# Mutating a minibinder against a nucleoside phosphorylase

The target was the pyrimidine/purine nucleoside phosphorylase of Cedecea davisae.

Target sequence: MSELFIFEGTHIFFDGKVVLRDFYQKDIKVTMGFMAKGEFKWLAEKTERFFILSGRADFIVGSDVISAYPQSEIIIPEGSVFSVQVSEPLDYRCFYG

Starting minibinder: FSEGARLLSRVSPEDAERILDLLEDVIRASARPEGPLRALLRAARRLARYLRRRRIPEDIVAFVHEAVVREAERQGLSVEAVRKVLRQ

Here is the predicted structure of the unmutated complex.
Amino acid sequence: MSELFIFEGTHIFFDGKVVLRDFYQKDIKVTMGFMAKGEFKWLAEKTERFFILSGRADFIVGSDVISAYPQSEIIIPEGSVFSVQVSEPLDYRCFYG
Amino acid sequence: FSEGARLLSRVSPEDAERILDLLEDVIRASARPEGPLRALLRAARRLARYLRRRRIPEDIVAFVHEAVVREAERQGLSVEAVRKVLRQ
């Protein structure tokens, strides 16, 4: 029986401070991600929907600051360069598209 | 994080950060209330020169170029002018 939730890989960025574990379920990519305390900048190729499991951070898109806390959801529009300022280590799920 | 994360992990942290900074400049320029195309082209030219100077791999260059093109499209600015600058 094929797995319903297919592991794609682990990706490590920013000197080990950002760890992504990517999965596919019926052609839908889901990242189970971790960000240590720090500041990280990235480009959203597709809209990114962050669902926060634990931790605290500010997501910065242009002049907008969006607080991230447990159970919060952050949506970063496609084509945005955004920063994440992590004050408490962040565990999250990310969906794309 | 996205496919761009996988591509940019293949360059130095310094290059990845600088490329993202230059992309942010492009986005900021394209959103200006006055002269957005001229500002966008200047920012795109700076980004293109950086990619060449640092000898960034062509697949990553293509990814970055398409990010600039999509921003021009989103803002209703000339894609043809942007592609011309990126090729220089």
């Amino acid at each position: 029986m094929s797995e319903l939730f297919i592991f794609e890989g682990t990706h490590i960025f920013f000197d080990g401070k950002v760890v992504l574990r990517d999965f596919y379920q019926k052609d839908i990519k889901v990242t189970m991600g971790f960000m240590a305390k720090g500041e990280f900048k990235w480009l959203a190729e597709k809209t990114e929907r962050f669902f926060i499991l634990s931790g605290r951070a500010d997501f910065i898109v242009g002049s907008d600051v969006i607080s991230a806390y447990p159970q919060s959801e952050i949506i970063i529009p496609e084509g945005s360069v955004f920063s994440v300022q992590v004050s408490e280590p962040l565990d999250y799920r990310c969906f794309y598209g | 994080f996205s496919e761009g994360a996988r591509l940019l992990s293949r360059v130095s942290p310094e290059d990845a950060e600088r490329i993202l900074d230059l992309l942010e400049d492009v986005i900021r320029a394209s959103a200006r209330p006055e002269g957005p195309l001229r500002a966008l082209l200047r920012a795109a030219r700076r980004l293109a020169r950086y990619l060449r100077r640092r000898r960034i791999p062509e697949d990553i260059v293509a990814f970055v170029h398409e990010a600039v093109v999509r921003e021009a499209e989103r803002q209703g600015l000339s894609v043809e002018a942007v592609r011309k600058v990126l090729r220089q």

All structures and effects on binding here were computed rather than measured, resting on how a structure prediction model judged the interface.

## 1. Positions 23 and 27

The first variant changed binder leucine 23 to arginine and isoleucine 27 to aspartate, and was predicted to bind more weakly than the start. Both sat on helix 2, where Ile27 had rested on target Ser80 and Val81 while Leu23 grazed Leu43 and Val81. The model could not place the variant with confidence. Charged groups were probably a poor match for this largely nonpolar patch, and the start remained the working design.

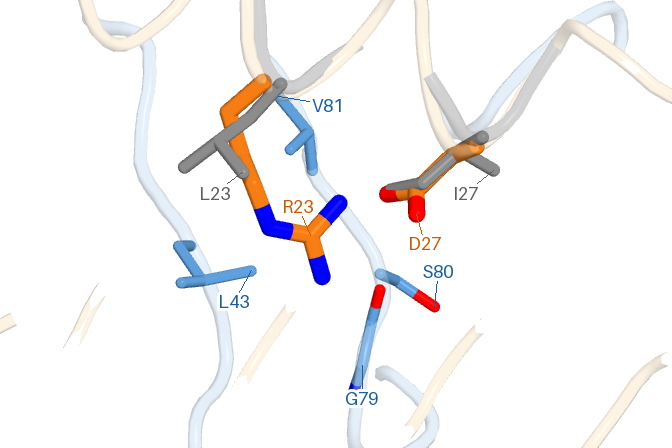
Leucine 23 to arginine and isoleucine 27 to aspartate, laid onto the earlier pose, with old side chains gray, new ones orange, and target Leu43, Ser80 and Val81 blue. Dashes in these pictures mark polar contacts in a single prediction; a bond that most other predictions lack is treated as absent in the text.

## 2. Positions 23 and 63

Mutating leucine 23 to phenylalanine and phenylalanine 63 to methionine made the design less likely to bind, by the model. Phe63, on binder helix 4, had lain against target Leu43 and Glu45. Both replacements were hydrophobic, yet no reliable pose emerged, so shape may have mattered as well as greasiness. Neither was kept.

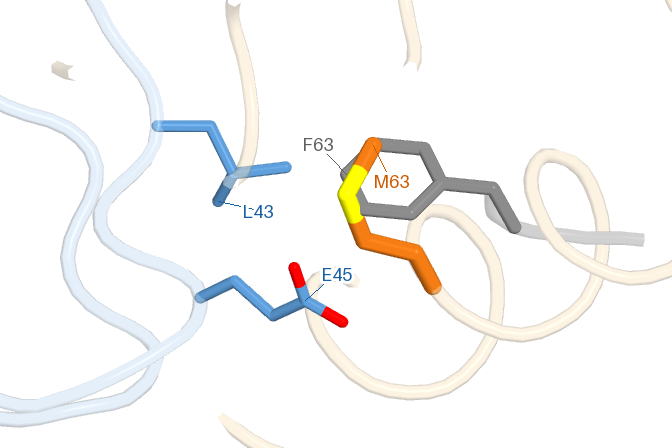
Phenylalanine 63 to methionine, beside target Leu43 and Glu45.

## 3. Positions 2 and 63

With serine 2 changed to tryptophan and phenylalanine 63 to leucine, the binder was predicted to bind more weakly. Ser2, in its N-terminal loop, had hydrogen-bonded to target Glu45. The new pose was uncertain, but a bulky indole there, or the missing ring over target Leu43, could have disturbed the fit. The working design stood.

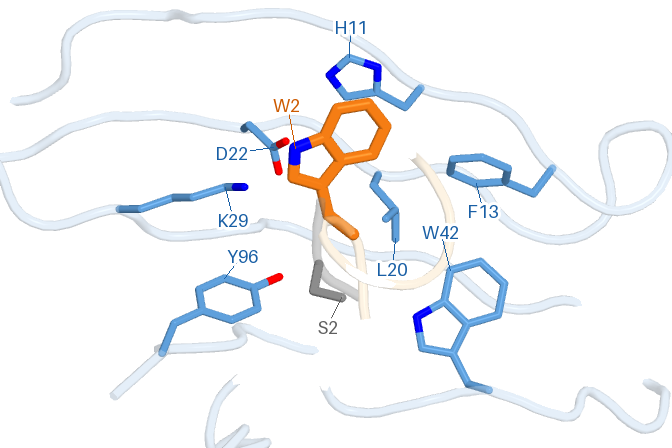
Serine 2 to tryptophan, with target His11, Phe13, Asp22 and Trp42.

## 4. Positions 20 and 24

Leucine 20 to glutamate, together with glutamate 24 to aspartate, gave a variant predicted to bind far more weakly. Binder Leu20 had covered target Lys41, Trp42 and Leu43, while Glu24, a turn along helix 2, formed a salt bridge with Lys41 and leaned on Val81. No trustworthy pose remained. Burying a carboxylate at 20 was plausibly costly, and the shorter aspartate may have lacked reach. Both were dropped.

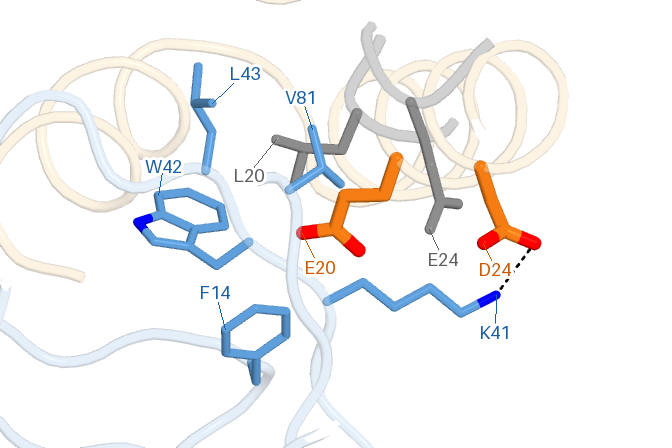
Leucine 20 to glutamate and glutamate 24 to aspartate, near target Lys41, Trp42, Leu43 and Val81.

## 5. Positions 20 and 24

Changing leucine 20 to isoleucine and glutamate 24 to glutamine left the design less likely to bind, by the model, and the pair was discarded. Its placement was unresolved. Isoleucine branches closer to the backbone and may have fitted less well against target Trp42, while neutral glutamine could not form a salt bridge with Lys41.

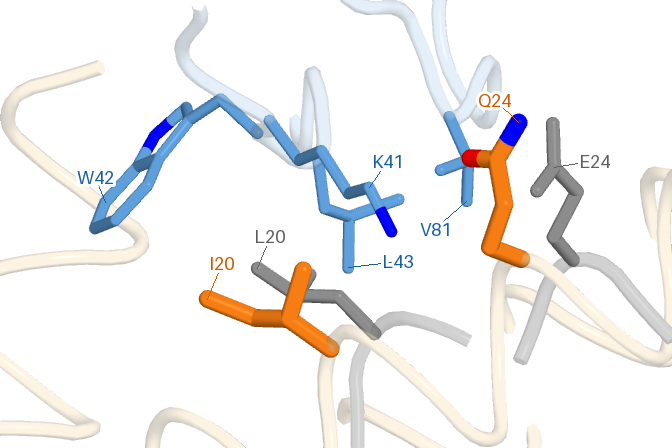
Leucine 20 to isoleucine and glutamate 24 to glutamine, with target Lys41, Trp42, Leu43 and Val81.

## 6. Positions 9 and 70

Serine 9 to alanine and arginine 70 to lysine left predicted binding about the same. On binder helix 1, Ala9 only brushed the target's Phe13, against which serine had packed. On helix 4, Lys70 lost arginine's faint contact with target Glu78. These small losses seemed tolerable, but the working design was unchanged.

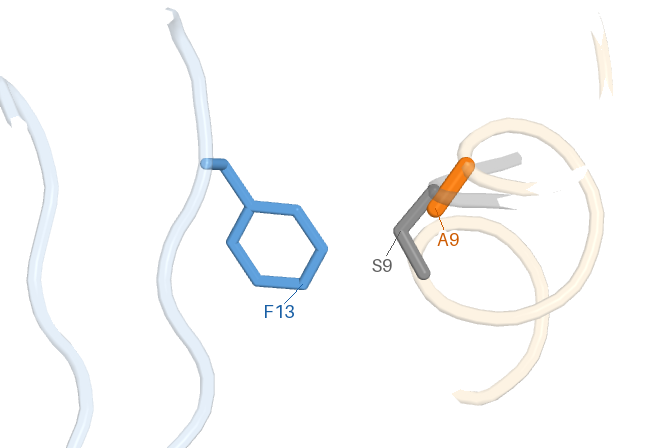
Serine 9 to alanine, next to target Phe13.

## 7. Positions 2 and 6

The variant carrying serine 2 to asparagine and arginine 6 to leucine was predicted to bind far more tightly, and became the working design. Arg6, on binder helix 1, had scarcely reached target Phe13, whereas Leu6 settled against both His11 and Phe13. Asn2 still lay against target Glu45 but lacked serine's hydrogen bond. Covering two rings with a nonpolar side chain was the likeliest source of the gain, though neither mutation was tested alone.

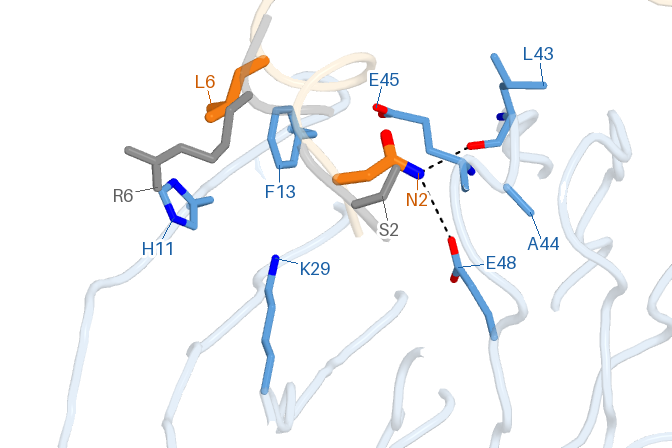
Serine 2 to asparagine and arginine 6 to leucine, with target His11, Phe13 and Glu45.

## 8. Positions 3 and 27

Glutamate 3 to histidine with isoleucine 27 to valine made the design far less likely to bind, by the model. Binder Glu3 had hydrogen-bonded through its backbone to target Glu45, despite their like charges, and Ile27 had packed against Val81. Removing the repulsion might have been expected to help, but the variant could not be docked reliably and the old contacts offered no clear explanation. It was set aside.

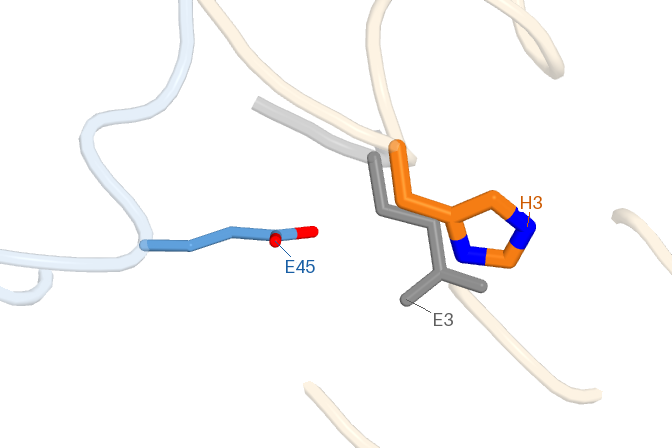
Glutamate 3 to histidine, beside target Glu45.

## 9. Positions 21 and 24

Replacing two helix 2 residues, aspartate 21 to tyrosine and glutamate 24 to valine, produced a design predicted to bind far more weakly. Both binder acids had formed salt bridges with target Lys41. Leaving that lysine without either partner was a reasonable explanation, although the resulting pose was too uncertain to confirm it. The acids stayed.

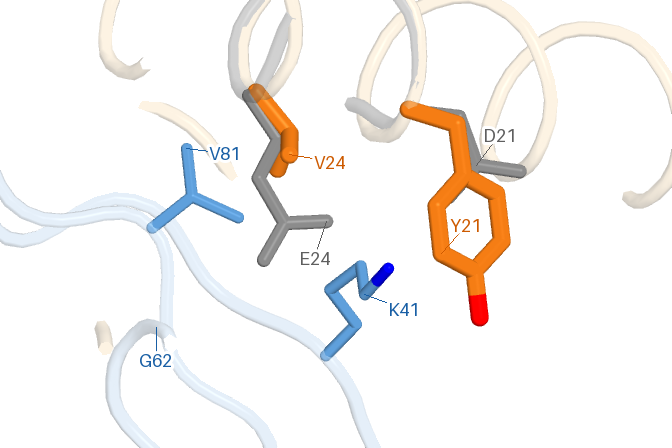
Aspartate 21 to tyrosine and glutamate 24 to valine, laid onto the earlier pose, with target Lys41, Gly62 and Val81.

## 10. Positions 1 and 32

After phenylalanine 1 to serine and arginine 32 to alanine, the binder was predicted to bind more tightly, and both mutations were carried forward. Phe1 had nestled against the target's Phe13, Leu20 and Trp42, with backbone hydrogen bonds to Lys29 and Tyr96. Ser1 instead hydrogen-bonded to target Glu45, while binder Asn2 left Glu45 and gained a hydrogen bond to Asp22. Loop position 32 made no lasting contact in either form. The rearranged N-terminus may have suited these acids better, but the contacts did not fully explain a gain after so much packing was lost.

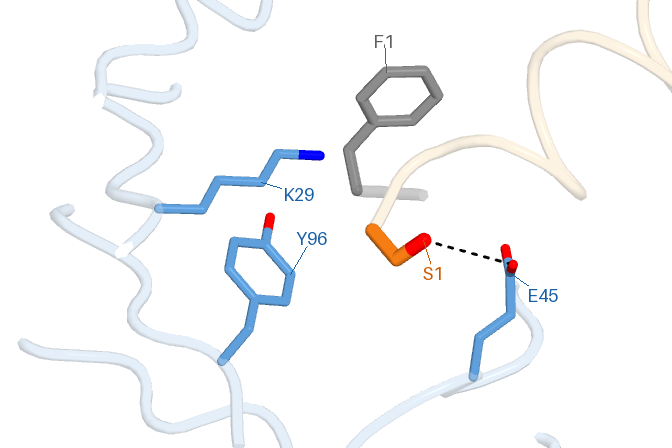
Phenylalanine 1 to serine, with the old binder laid onto the new pose, near target Lys29, Glu45 and Tyr96.

## 11. Positions 2 and 63

By the model, asparagine 2 to threonine plus phenylalanine 63 to arginine made the design far less likely to bind. Binder Thr2 kept the hydrogen bond to target Asp22 and packed against it and His11. Arg63 traded packing on target Leu43 and Glu45 for a salt bridge with Glu45. Binder Ser1 also met target Tyr96, and Glu3 paired with Lys29, but Glu3 and Gly4 lost their backbone hydrogen bonds to Glu45. The new contacts apparently could not replace those bonds and the aromatic packing, and the variant was dropped.

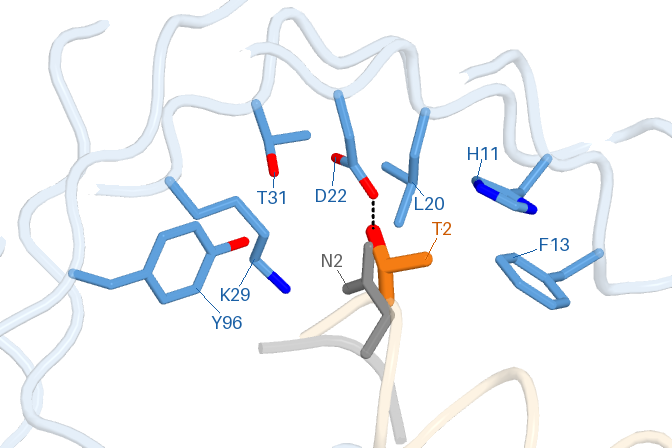
Asparagine 2 to threonine, with target His11, Asp22, Lys29 and Tyr96.

## 12. Positions 27 and 28

Isoleucine 27 to valine and arginine 28 to glutamate yielded a variant predicted to bind more tightly, which became the working design. Binder Val27 only skimmed target Gly79 and Val81, where isoleucine had packed on Ser80 and Val81. Glu28 just reached target Gly62, whereas arginine had made no stable contact. Such light touches did not account for the gain. Valine's acceptability here did cast suspicion on His3 in variant 8, although the background differed.

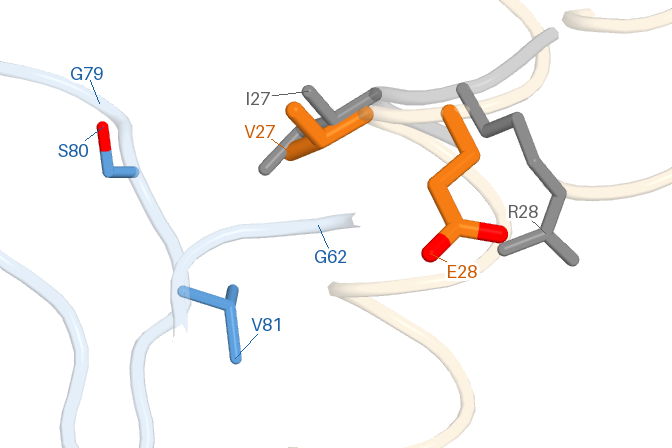
Isoleucine 27 to valine and arginine 28 to glutamate, near target Gly62, Gly79, Ser80 and Val81.

## 13. Positions 20 and 74

With leucine 20 mutated to valine and arginine 74 to tyrosine, the design was predicted to bind far more weakly. Binder Leu20 had rested on target Lys41, and Arg74, on helix 4, had packed against Glu78 in a salt bridge. Valine shortened one side chain and tyrosine removed the other's charge, so either could have explained the lack of a credible pose. Neither was retained.

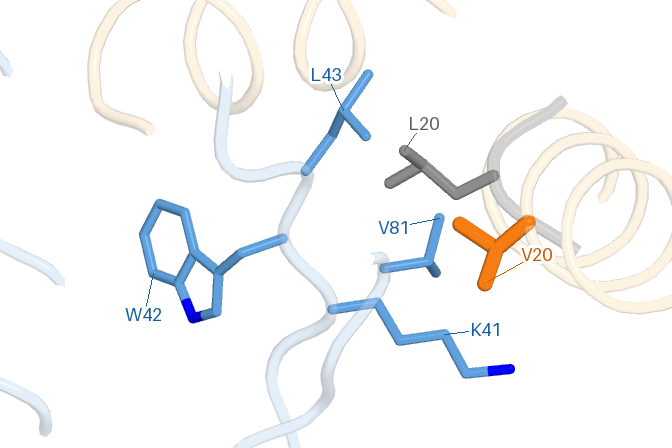
Leucine 20 to valine, with target Lys41, Trp42, Leu43 and Val81.

## 14. Positions 3 and 6

The combination of glutamate 3 to tyrosine and leucine 6 to arginine was far less likely to bind, by the model, and was discarded. The model found no convincing placement. Restoring arginine probably sacrificed the nonpolar cover on target His11 and Phe13, while a ring at binder position 3 may have disturbed the backbone's approach to Glu45, as histidine might have earlier.

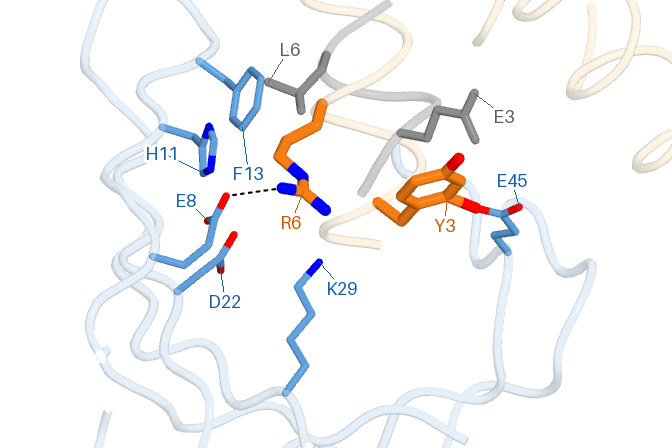
Glutamate 3 to tyrosine and leucine 6 to arginine, with target His11, Phe13 and Glu45.

## 15. Positions 20 and 71

Leucine 20 to valine, now paired with glutamate 71 to alanine, gave a design predicted to bind far more weakly. It had no dependable pose and was not kept. Binder Glu71, on helix 4, had only grazed target Gly79. Two large losses sharing Val20 suggested that valine could not reproduce leucine's packing against target Lys41.

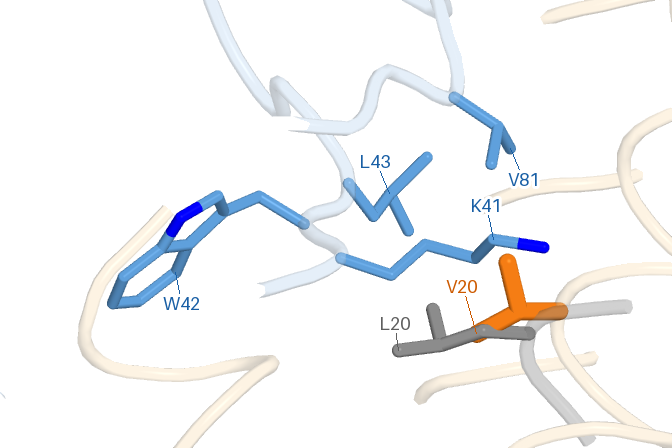
Leucine 20 to valine, beside target Lys41, Trp42 and Leu43.

## 16. Positions 16 and 31

Mutating alanine 16 to tyrosine and alanine 31 to lysine made the design more likely to bind, by the model, and this became the working design. Neither helix 2 alanine had made persistent contact with the target, nor did Lys31. Tyr16, however, reached across to pack on target Phe14 and hydrogen-bond to the backbone of Lys41. A ring tipped with a hydroxyl could serve both roles, making it the more probable contributor.

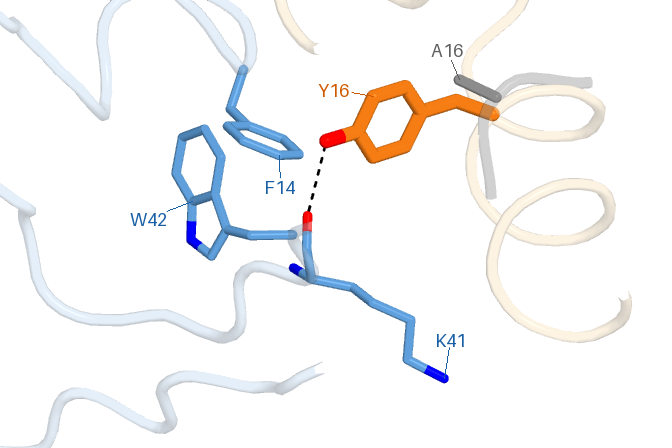
Alanine 16 to tyrosine, with target Phe14, Lys41 and Trp42.

## 17. Positions 6 and 20

A variant with leucine 6 to aspartate and leucine 20 to arginine was predicted to bind far more weakly. Binder Leu6 had covered target His11 and Phe13, and binder Leu20 had covered Lys41 and Trp42. The pose became uncertain, plausibly because both patches now faced charges, with arginine also beside a positive lysine. Both leucines stayed.

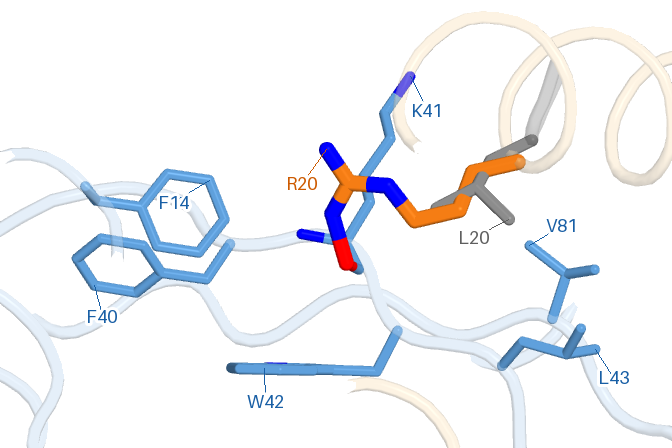
Leucine 20 to arginine, near target Phe14, Lys41, Trp42 and Leu43.

## 18. Positions 67 and 74

Alanine 67 to glutamine and arginine 74 to threonine, both on helix 4, left the design less likely to bind, by the model. Binder Gln67 packed on target Leu43, which alanine had hardly reached. Thr74, however, lost the packing and salt bridge with target Glu78, and binder Glu24 lost its bridge to Lys41. The missing ion pairs seemed to outweigh the added packing, and the working design was retained.

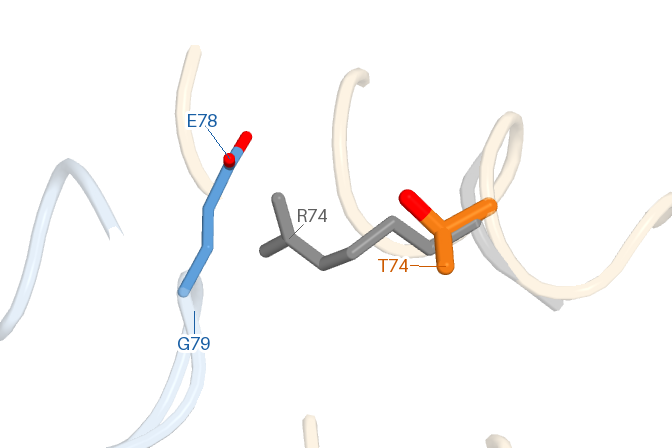
Arginine 74 to threonine, beside target Glu78 and Gly79.

## What the predictions favored

The best design was variant 16, which accumulated the mutations of variants 7, 10, 12 and 16. It had a confidently modelled interface and was predicted to bind far more tightly than the start.

Final sequence: SNEGALLLSRVSPEDYERILDLLEDVVEASKAPEGPLRALLRAARRLARYLRRRRIPEDIVAFVHEAVVREAERQGLSVEAVRKVLRQ

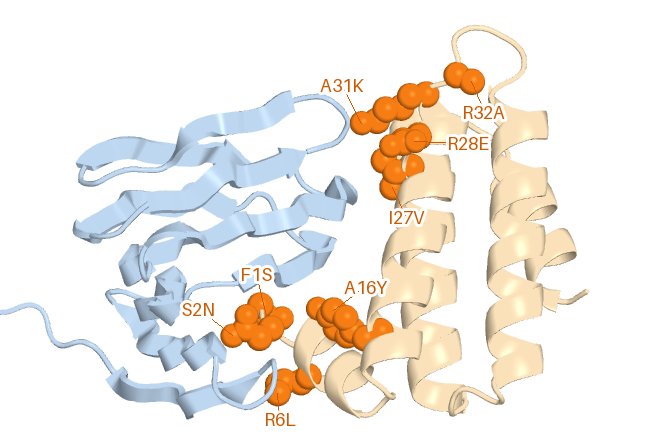
The final complex, with the target pale blue, the binder pale orange, and side chains that differ from the start as orange spheres.

Mutations always came in pairs, so preferences at single positions remained inferences. At the binder's N-terminus, the predictions favored a small polar residue at 1, Asn2 hydrogen-bonding to target Asp22, and the Gly4 backbone bonding to Glu45. Binder Ala5, Leu6 and Ser9 covered the target's Phe13, with Ala5 also against Trp42 and the nonpolar Leu6 against His11.

Around target Lys41, the predictions favored Tyr16 for its backbone and neighbouring Phe14, leucine at binder position 20 for packing that extended to Trp42, and acids at 21 and 24 for its charge. On helix 4, they favored aromatic Phe63 over target Leu43 and Glu45, and a long, positive Arg74 opposite Glu78.

The changes to avoid, by the model, were charges at binder positions 6 and 20, β-branched residues at 20, rings in place of Glu3, loss of the Phe63 ring, and removal of the charged partners of target Lys41 and Glu78.